Biochemist: The target is a bacterial tyrosine-type recombinase/integrase, possibly just one domain of it.

Target sequence: MKEDKRPVKSLTNTQIKKLLPASKPYQTLQIRILLVLGTGLRHGDIEASRISDIDFENSFVTTRSKKTRKSMGSRPVPIRIMEEVKKHVSVLDPKQERIFIDRFNRYRWDQIREILGLSDLKFHDLH

Starting minibinder: SMEDELIRIAAEGAGQEVEEFRKNVERALKRAKERGDKEDILEVYLVLIMLAALALREAYEKFLQ

The predicted pose of the binder on its target:
């Protein structure tokens, strides 16, 4: 992912390659990981993201202020990531506004990190 | 043993040296056992299976080159 704003912590391609298969059984966790990688948004912004903020056709995500909902701009997302996000969203309740309504599964995140030797990587550090 | 082979193949998928990876797995299993939840133990093995599948897929793709 590339943007003018500073991503908080860059994962190597090797780390991404192992993180995605390891998280595959935990779909909402994997989609969170994909969105952080694709957008560079902070964890809290990912949790607050709405399905209406996603432009699937043009592969962008609109970022918005939490308080005002004012657009802060749009971020291009790699098409492969957007395809996975679209698959996930397509099976959600049509009335669901947010991408995620479950809680972040911190235990499974910690378990995956331990197995992969990424013990100093917190999810909020990915942004 | 089958567990040893799974760990070795999964270490390849994780891109990690086998004994370092084994220590990571042993720590994850110890934590899961201390929680007393059989599901947590099974989840460790599920992660190993996914990493092993990655390693096998990559080997197959190199073979086809």
């Amino acid at each position: 992912m590339k943007e003018d704003k500073r991503p908080v912590k860059s994962l190597t391609n090797t780390q991404i390659k192992k993180l995605l298969p390891a998280s595959k059984p935990y779909q909402t966790l994997q989609i969170r990981i994909l969105l952080v990688l694709g957008t560079g948004l902070r964890h809290g912004d990912i949790e607050a993201s709405r399905i209406s903020d996603i432009d699937f056709e043009n592969s962008f995500v609109t970022t918005r202020s939490k308080k005002t909902r004012k657009s802060m701009g749009s971020r291009p997302v790699p098409i492969r990531i957007m395809e996975e996000v679209k698959k996930h969203v397509s099976v959600l309740d049509p009335k669901q506004e947010r991408i995620f309504i479950d809680r972040f599964n911190r235990y499974r995140w910690d378990q995956i990190r331990e197995i992969l030797g990424l013990s100093d990587l917190k999810f909020h550090d990915l942004h | 043993s089958m567990e040893d082979e799974l760990i070795r193949i999964a270490a390849e998928g994780a891109g990690q040296e086998v004994e370092e990876f084994r220590k990571n797995v042993e720590r994850a299993l110890k934590r899961a056992k201390e929680r007393g939840d059989k599901e947590d133990i099974l989840e460790v093995y599920l992660v190993l299976i996914m990493l092993a599948a990655l390693a096998l897929r990559e080997a197959y793709e190199k073979f086809l080159q």

Structural biologist: All structures and binding effects here are computed rather than measured, and may be mistaken.

Biochemist: Is the binder variant with F21Y and E58K predicted to bind better than the start?

Structural biologist: No, predicted far worse, with no reliable bound arrangement. Originally, binder F21 in helix 2 rests against target I115, and binder E58 in helix 3 forms a salt bridge with target K17. A hydroxyl in a greasy contact could be costly, as could lysine facing lysine. The start remains the current lead.

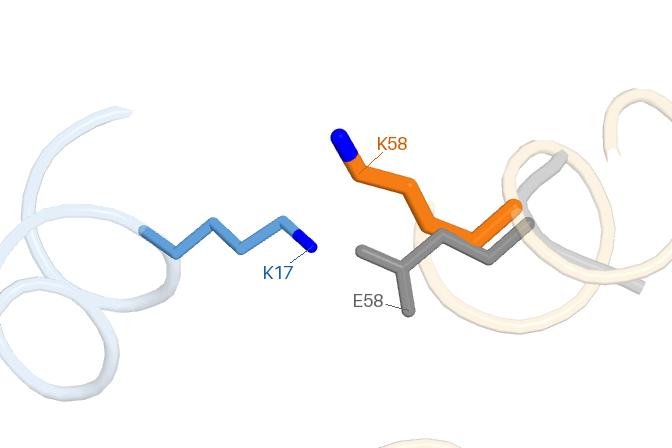
E58K near target K17, overlaid on the earlier pose, with the old side chain gray, the new one orange and target residues blue. Only one of the repeated predictions is pictured each time, with dashes for its possible hydrogen bonds; a bond that most other predictions lack is treated as absent in the text.

Biochemist: Do D40E, L46A and V47I, all in helix 3, favour binding or disfavour it?

Structural biologist: They favour it, by prediction. Isoleucine keeps valine's contacts with target A22 and I115 and also reaches P25 and Y26, perhaps filling the space better. A46 still touches target P25. E40 gives up aspartate's salt bridge with target R108 but hydrogen-bonds to Y107 and Q111. The credit can't yet be divided, and all three enter the current lead.

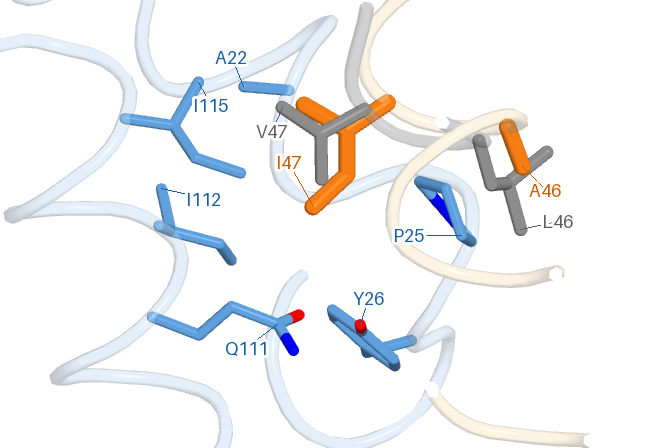
V47I and L46A with target A22, P25, Y26 and I115.

Biochemist: Which way do you predict the reversion E40D shifts affinity?

Structural biologist: Downward; affinity likely drops. Aspartate regains the salt bridge with target R108 but loses the hydrogen bond to Y107, and binder N24 loses its hold on target E114. Glutamate's extra carbon seems to suit this gap better, so E40 stays.

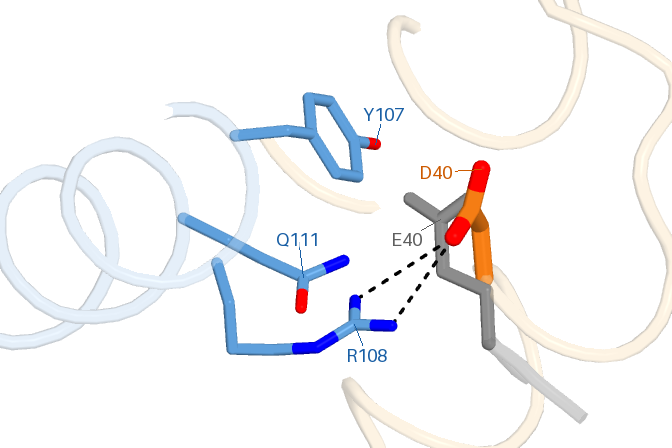
E40D with target Y107, R108 and Q111.

Biochemist: Is Q16M with E40D predicted to make the better binder?

Structural biologist: No, predicted worse. Binder Q16, in the loop after helix 1, hydrogen-bonds to the backbone of target I115 and L116, whereas methionine only leans on L116. D40 again trades the Y107 hydrogen bond for the R108 salt bridge. Since E40D is unfavourable alone, methionine's share is unclear.

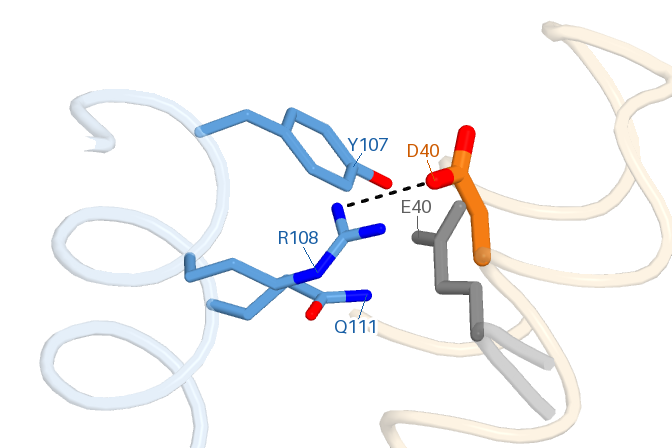
E40D beside target Y107, R108 and Q111.

Biochemist: Does I47W favour binding or disfavour it?

Structural biologist: It strongly disfavours it in the model, which finds no convincing complex. Binder I47 nestles among target A22, P25, Y26 and I115. Tryptophan's rigid double ring is probably too large for that space, so I47 stays.

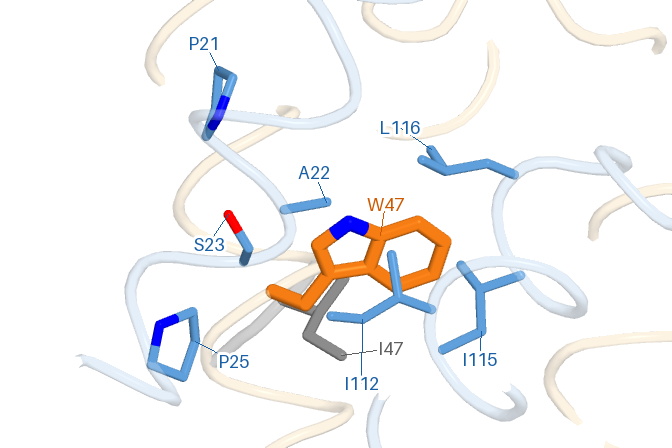
I47W overlaid on the earlier pose, near target A22, P25, I112 and I115.

Biochemist: Predict the direction in which E43L with I47F shifts affinity.

Structural biologist: Sharply downward, most likely, and the binder's placement becomes uncertain. In the current lead, E43 in helix 3 lies against target Y26 and pairs with R108. Leucine cannot make that salt bridge, and phenylalanine may crowd the space I47 fills. Either could be responsible.

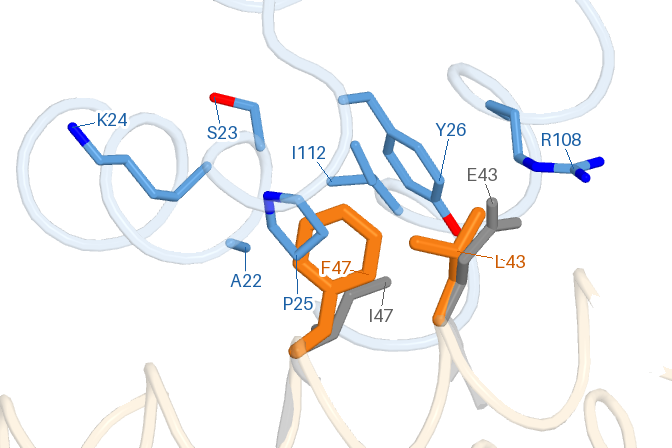
I47F and E43L overlaid on the earlier pose, near target A22, P25, Y26 and R108.

Biochemist: Is the R31M and I47L variant predicted to be the better binder?

Structural biologist: No, predicted far worse, without a trustworthy docking. Binder R31 in helix 2 touches target Y107 and forms a salt bridge with E114, which methionine cannot do. Leucine matches isoleucine in size but branches farther from the backbone, so it may fit differently. The effects can't be separated.

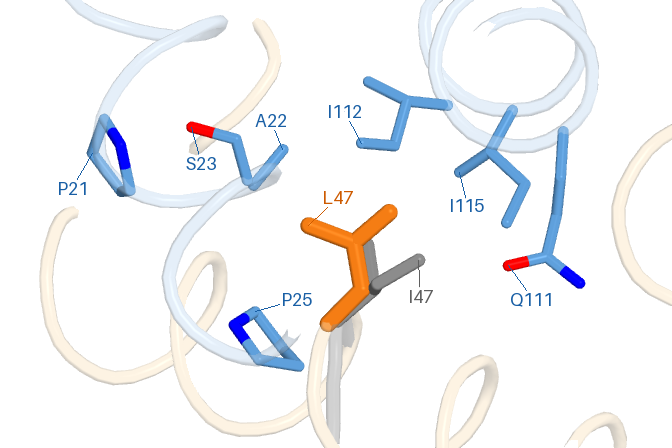
I47L overlaid on the earlier pose, near target A22, P25 and I115.

Biochemist: Do N24E, E40Y and M50V favour binding or disfavour it?

Structural biologist: They are predicted to disfavour it heavily, and no clear binding mode emerges. Binder N24 in helix 2 hydrogen-bonds to the backbone of target E114, so glutamate there would bring like charges together. Tyrosine puts a bulky ring where E40 bonds to target Y107 and Q111. Valine may fall short of target P21 and K24, which binder M50 reaches from helix 3.

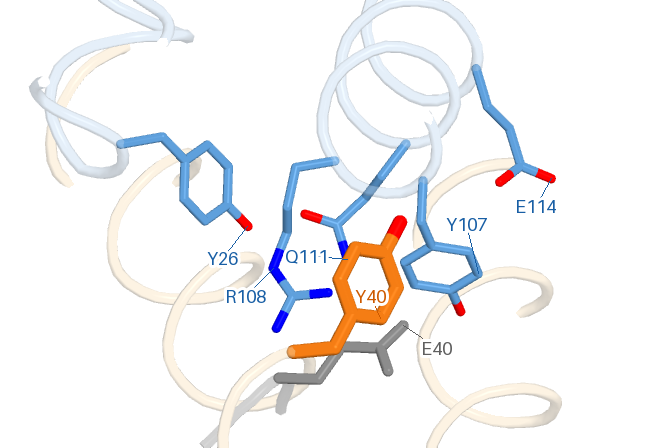
E40Y overlaid on the earlier pose, near target Y26, Y107, R108 and Q111.

Biochemist: Which way should E43D with L51V move affinity?

Structural biologist: Downward; affinity likely drops a long way. Yet D43 keeps the salt bridge with target R108 and adds hydrogen bonding to Y26. In helix 3, the shorter V51 touches target A22 instead of L116, while binder N24 lets go of target E114. Those losses may outweigh the gains, though neither edit is isolated.

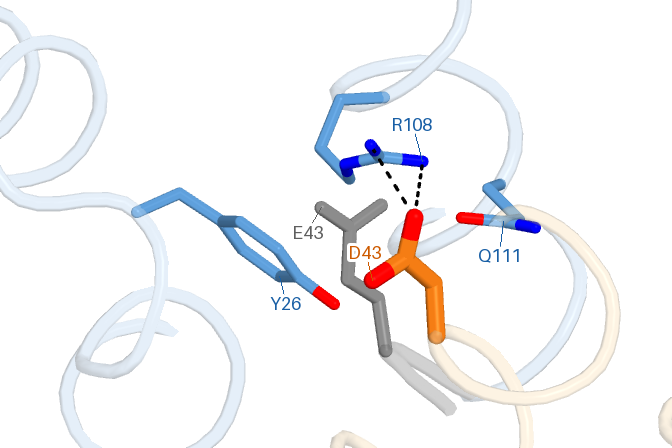
E43D with target Y26, R108 and Q111.

Biochemist: Is N24V with E40Y predicted to bind better?

Structural biologist: No, predicted far worse, with the complex left undefined. Valine cannot supply N24's side-chain hydrogen bonding to the target backbone, and tyrosine again replaces E40's carboxylate. Both variants containing Y40 also change binder N24, so neither position can take the blame alone.

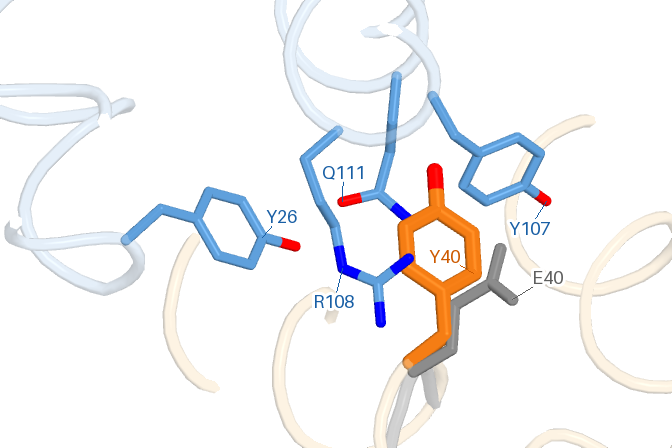
E40Y overlaid on the earlier pose, beside target Y107, R108 and Q111.

Biochemist: Do Q16W, N24D and R27S favour binding or disfavour it?

Structural biologist: They disfavour it markedly in the prediction, which settles on no dependable fit. Serine removes the salt bridge from binder R27, in helix 2, to target E114, while D24 adds negative charge beside that same glutamate. Tryptophan brings considerable bulk where Q16 meets target I115 and L116. Any of these might contribute.

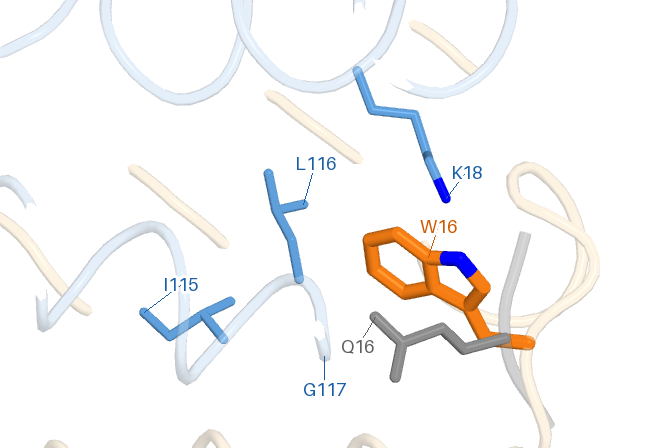
Q16W overlaid on the earlier pose, near target K18, I115, L116 and G117.

Biochemist: Predict how V44A shifts affinity.

Structural biologist: Downward; affinity likely drops. Binder V44 in helix 3 sits against target Q111, whereas alanine only grazes Y26, Q111 and I115. Binder N24 and R31 also lose contact with target E114 and Y107, respectively. Valine's bulk seems to help seat the helices, and it stays.

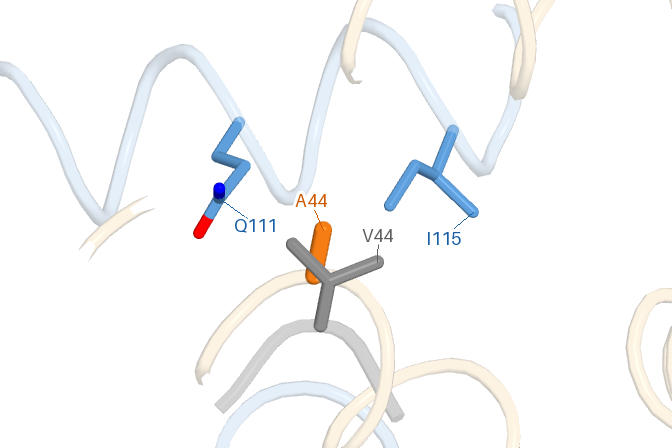
V44A with target Q111 and I115.

Biochemist: Is the variant with A14D, Q16R and A46G predicted to be the better binder?

Structural biologist: No, predicted far worse, and it has no credible position on the target. Binder A14 in helix 1 makes a backbone hydrogen bond with target K18, which aspartate could in principle keep. Arginine brings positive charge near that lysine. Glycine removes the methyl touching target P25 and may loosen helix 3. The cause stays open.

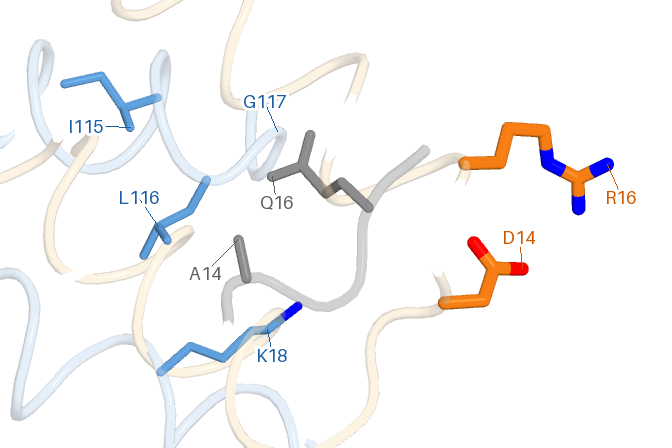
Q16R and A14D overlaid on the earlier pose, near target K18, I115 and L116.

Biochemist: Do Q16V and E34K favour binding or disfavour it?

Structural biologist: They favour it, according to the model. Valine gives up Q16's hydrogen bonds and merely brushes target K18 and L116. Position 34, in helix 2, has no lasting target contact as either residue. Binder L54 gains contact with target P21, but the contacts don't really explain the improvement. Both edits join the current lead.

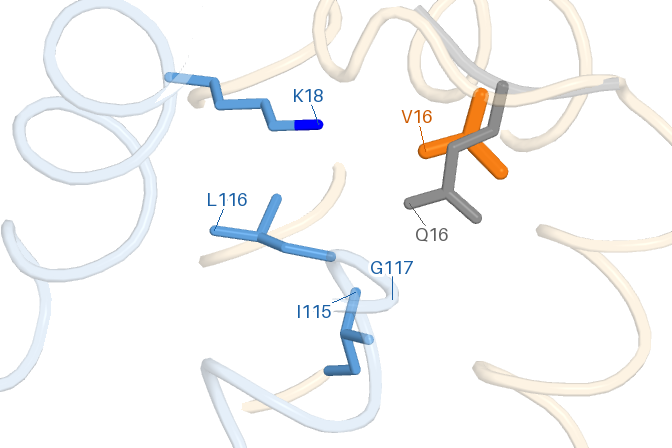
Q16V with target K18, I115 and L116.

Biochemist: In which direction do you predict L54D shifts affinity?

Structural biologist: Upward; affinity likely rises. Binder L54 in helix 3 lies against target K18 and P21. Aspartate keeps only the P21 contact, and binder L51 now touches that proline too. A negative charge plausibly suits the neighbourhood of target K17 and K18, although no salt bridge from D54 appears in this variant. D54 is carried forward.

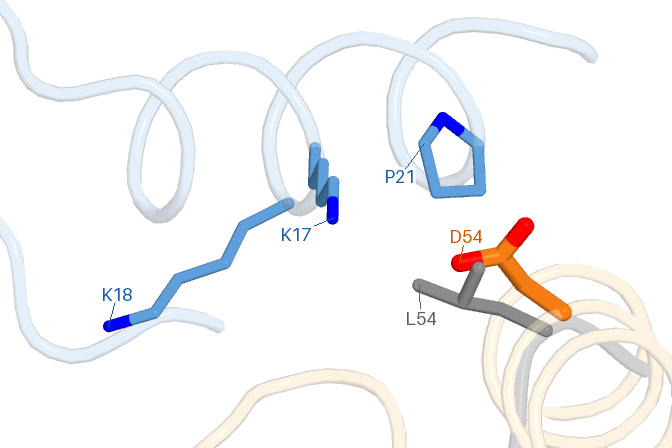
L54D with target K17, K18 and P21.

Biochemist: Is E43K with L56I predicted to make the better binder?

Structural biologist: Yes, predicted better. K43 still lies against target Y26 and hydrogen-bonds to the backbone of P25. The salt bridge with target R108 passes to binder E40, which loses its hydrogen bond to Y107. Position 56, in helix 3, makes no persistent target contact before or after. That points to K43 without proving it, and the current lead takes both edits.

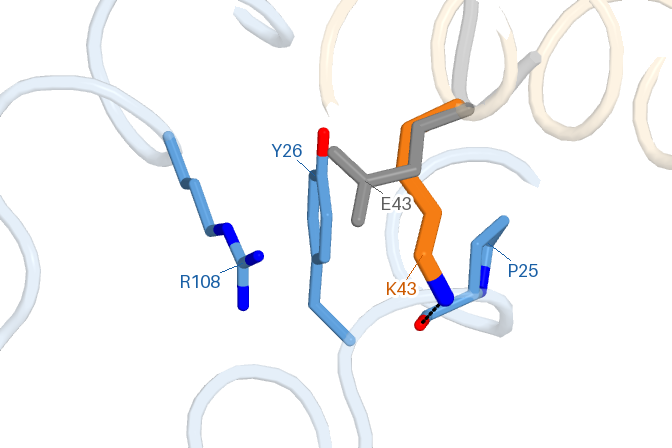
E43K with target P25, Y26 and R108.

Biochemist: Do F21W and A32K favour binding or disfavour it?

Structural biologist: They are predicted to disfavour it strongly. W21 meets target L116 instead of I115. In helix 2, A32 hardly reaches target Y107, while K32 lies against Q111 and hydrogen-bonds to it. However, binder R31 and R35 lose Y107, and binder G13 loses its backbone bond to target K18. The larger side chains may displace the binder, and neither is kept.

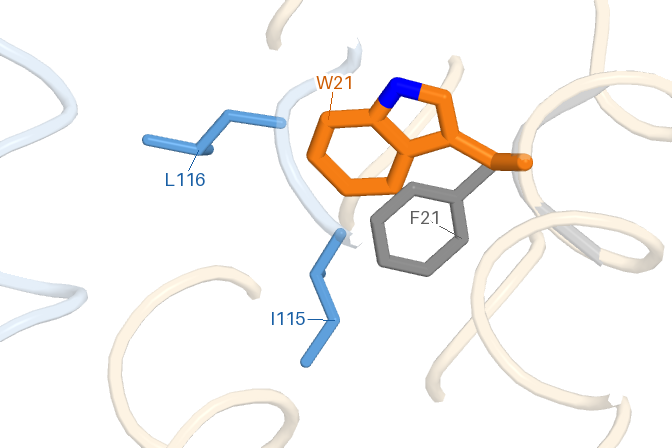
F21W with target I115 and L116.

Biochemist: Which design is best overall?

Structural biologist: The current lead, carrying Q16V, E34K, D40E, E43K, L46A, V47I, L54D and L56I. It is predicted to bind far better than the start, with a confidently modelled interface.

Its sequence: SMEDELIRIAAEGAGVEVEEFRKNVERALKRAKKRGDKEEILKVYAILIMLAADAIREAYEKFLQ

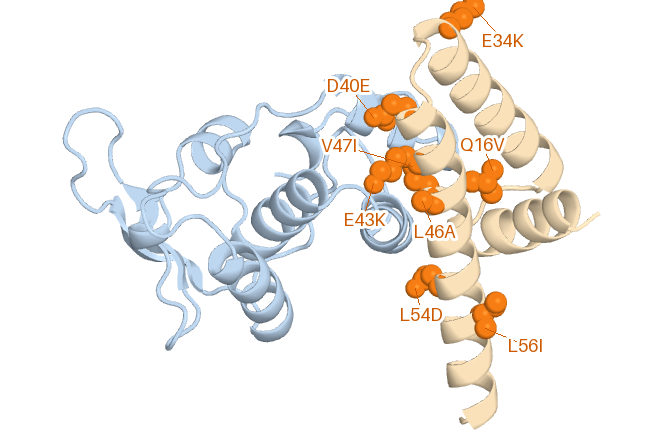
The final complex, with the target pale blue, the binder pale orange and side chains that differ from the start as orange spheres.

Biochemist: So what does this target want from a binder?

Structural biologist: The predictions favour a closely fitted nonpolar centre. Binder I47 sits among target A22, P25 and I115, with F21 and A28 also covering I115. Binder V44 meets target Q111, while A46, M50 and L51 line the stretch from target P21 to P25, with L51 also reaching L116.

Around that centre, they favour complementary polar groups. Binder R27 and R31 pair with target E114, and N24 hydrogen-bonds to the neighbouring backbone. Binder E40 pairs with target R108, and K43 reaches the P25 backbone. In the final model, binder D54 and E58 both form salt bridges with target K18.

The clearest things to avoid, each predicted to hurt alone, are tryptophan at binder position 47, alanine at 44 and aspartate at 40. Combined edits suggest, less firmly, avoiding larger rings at 21, other shapes at 47, shorter side chains at 50 and 51, replacing N24, and losing the charges that face target E114 and the lysines K17 and K18.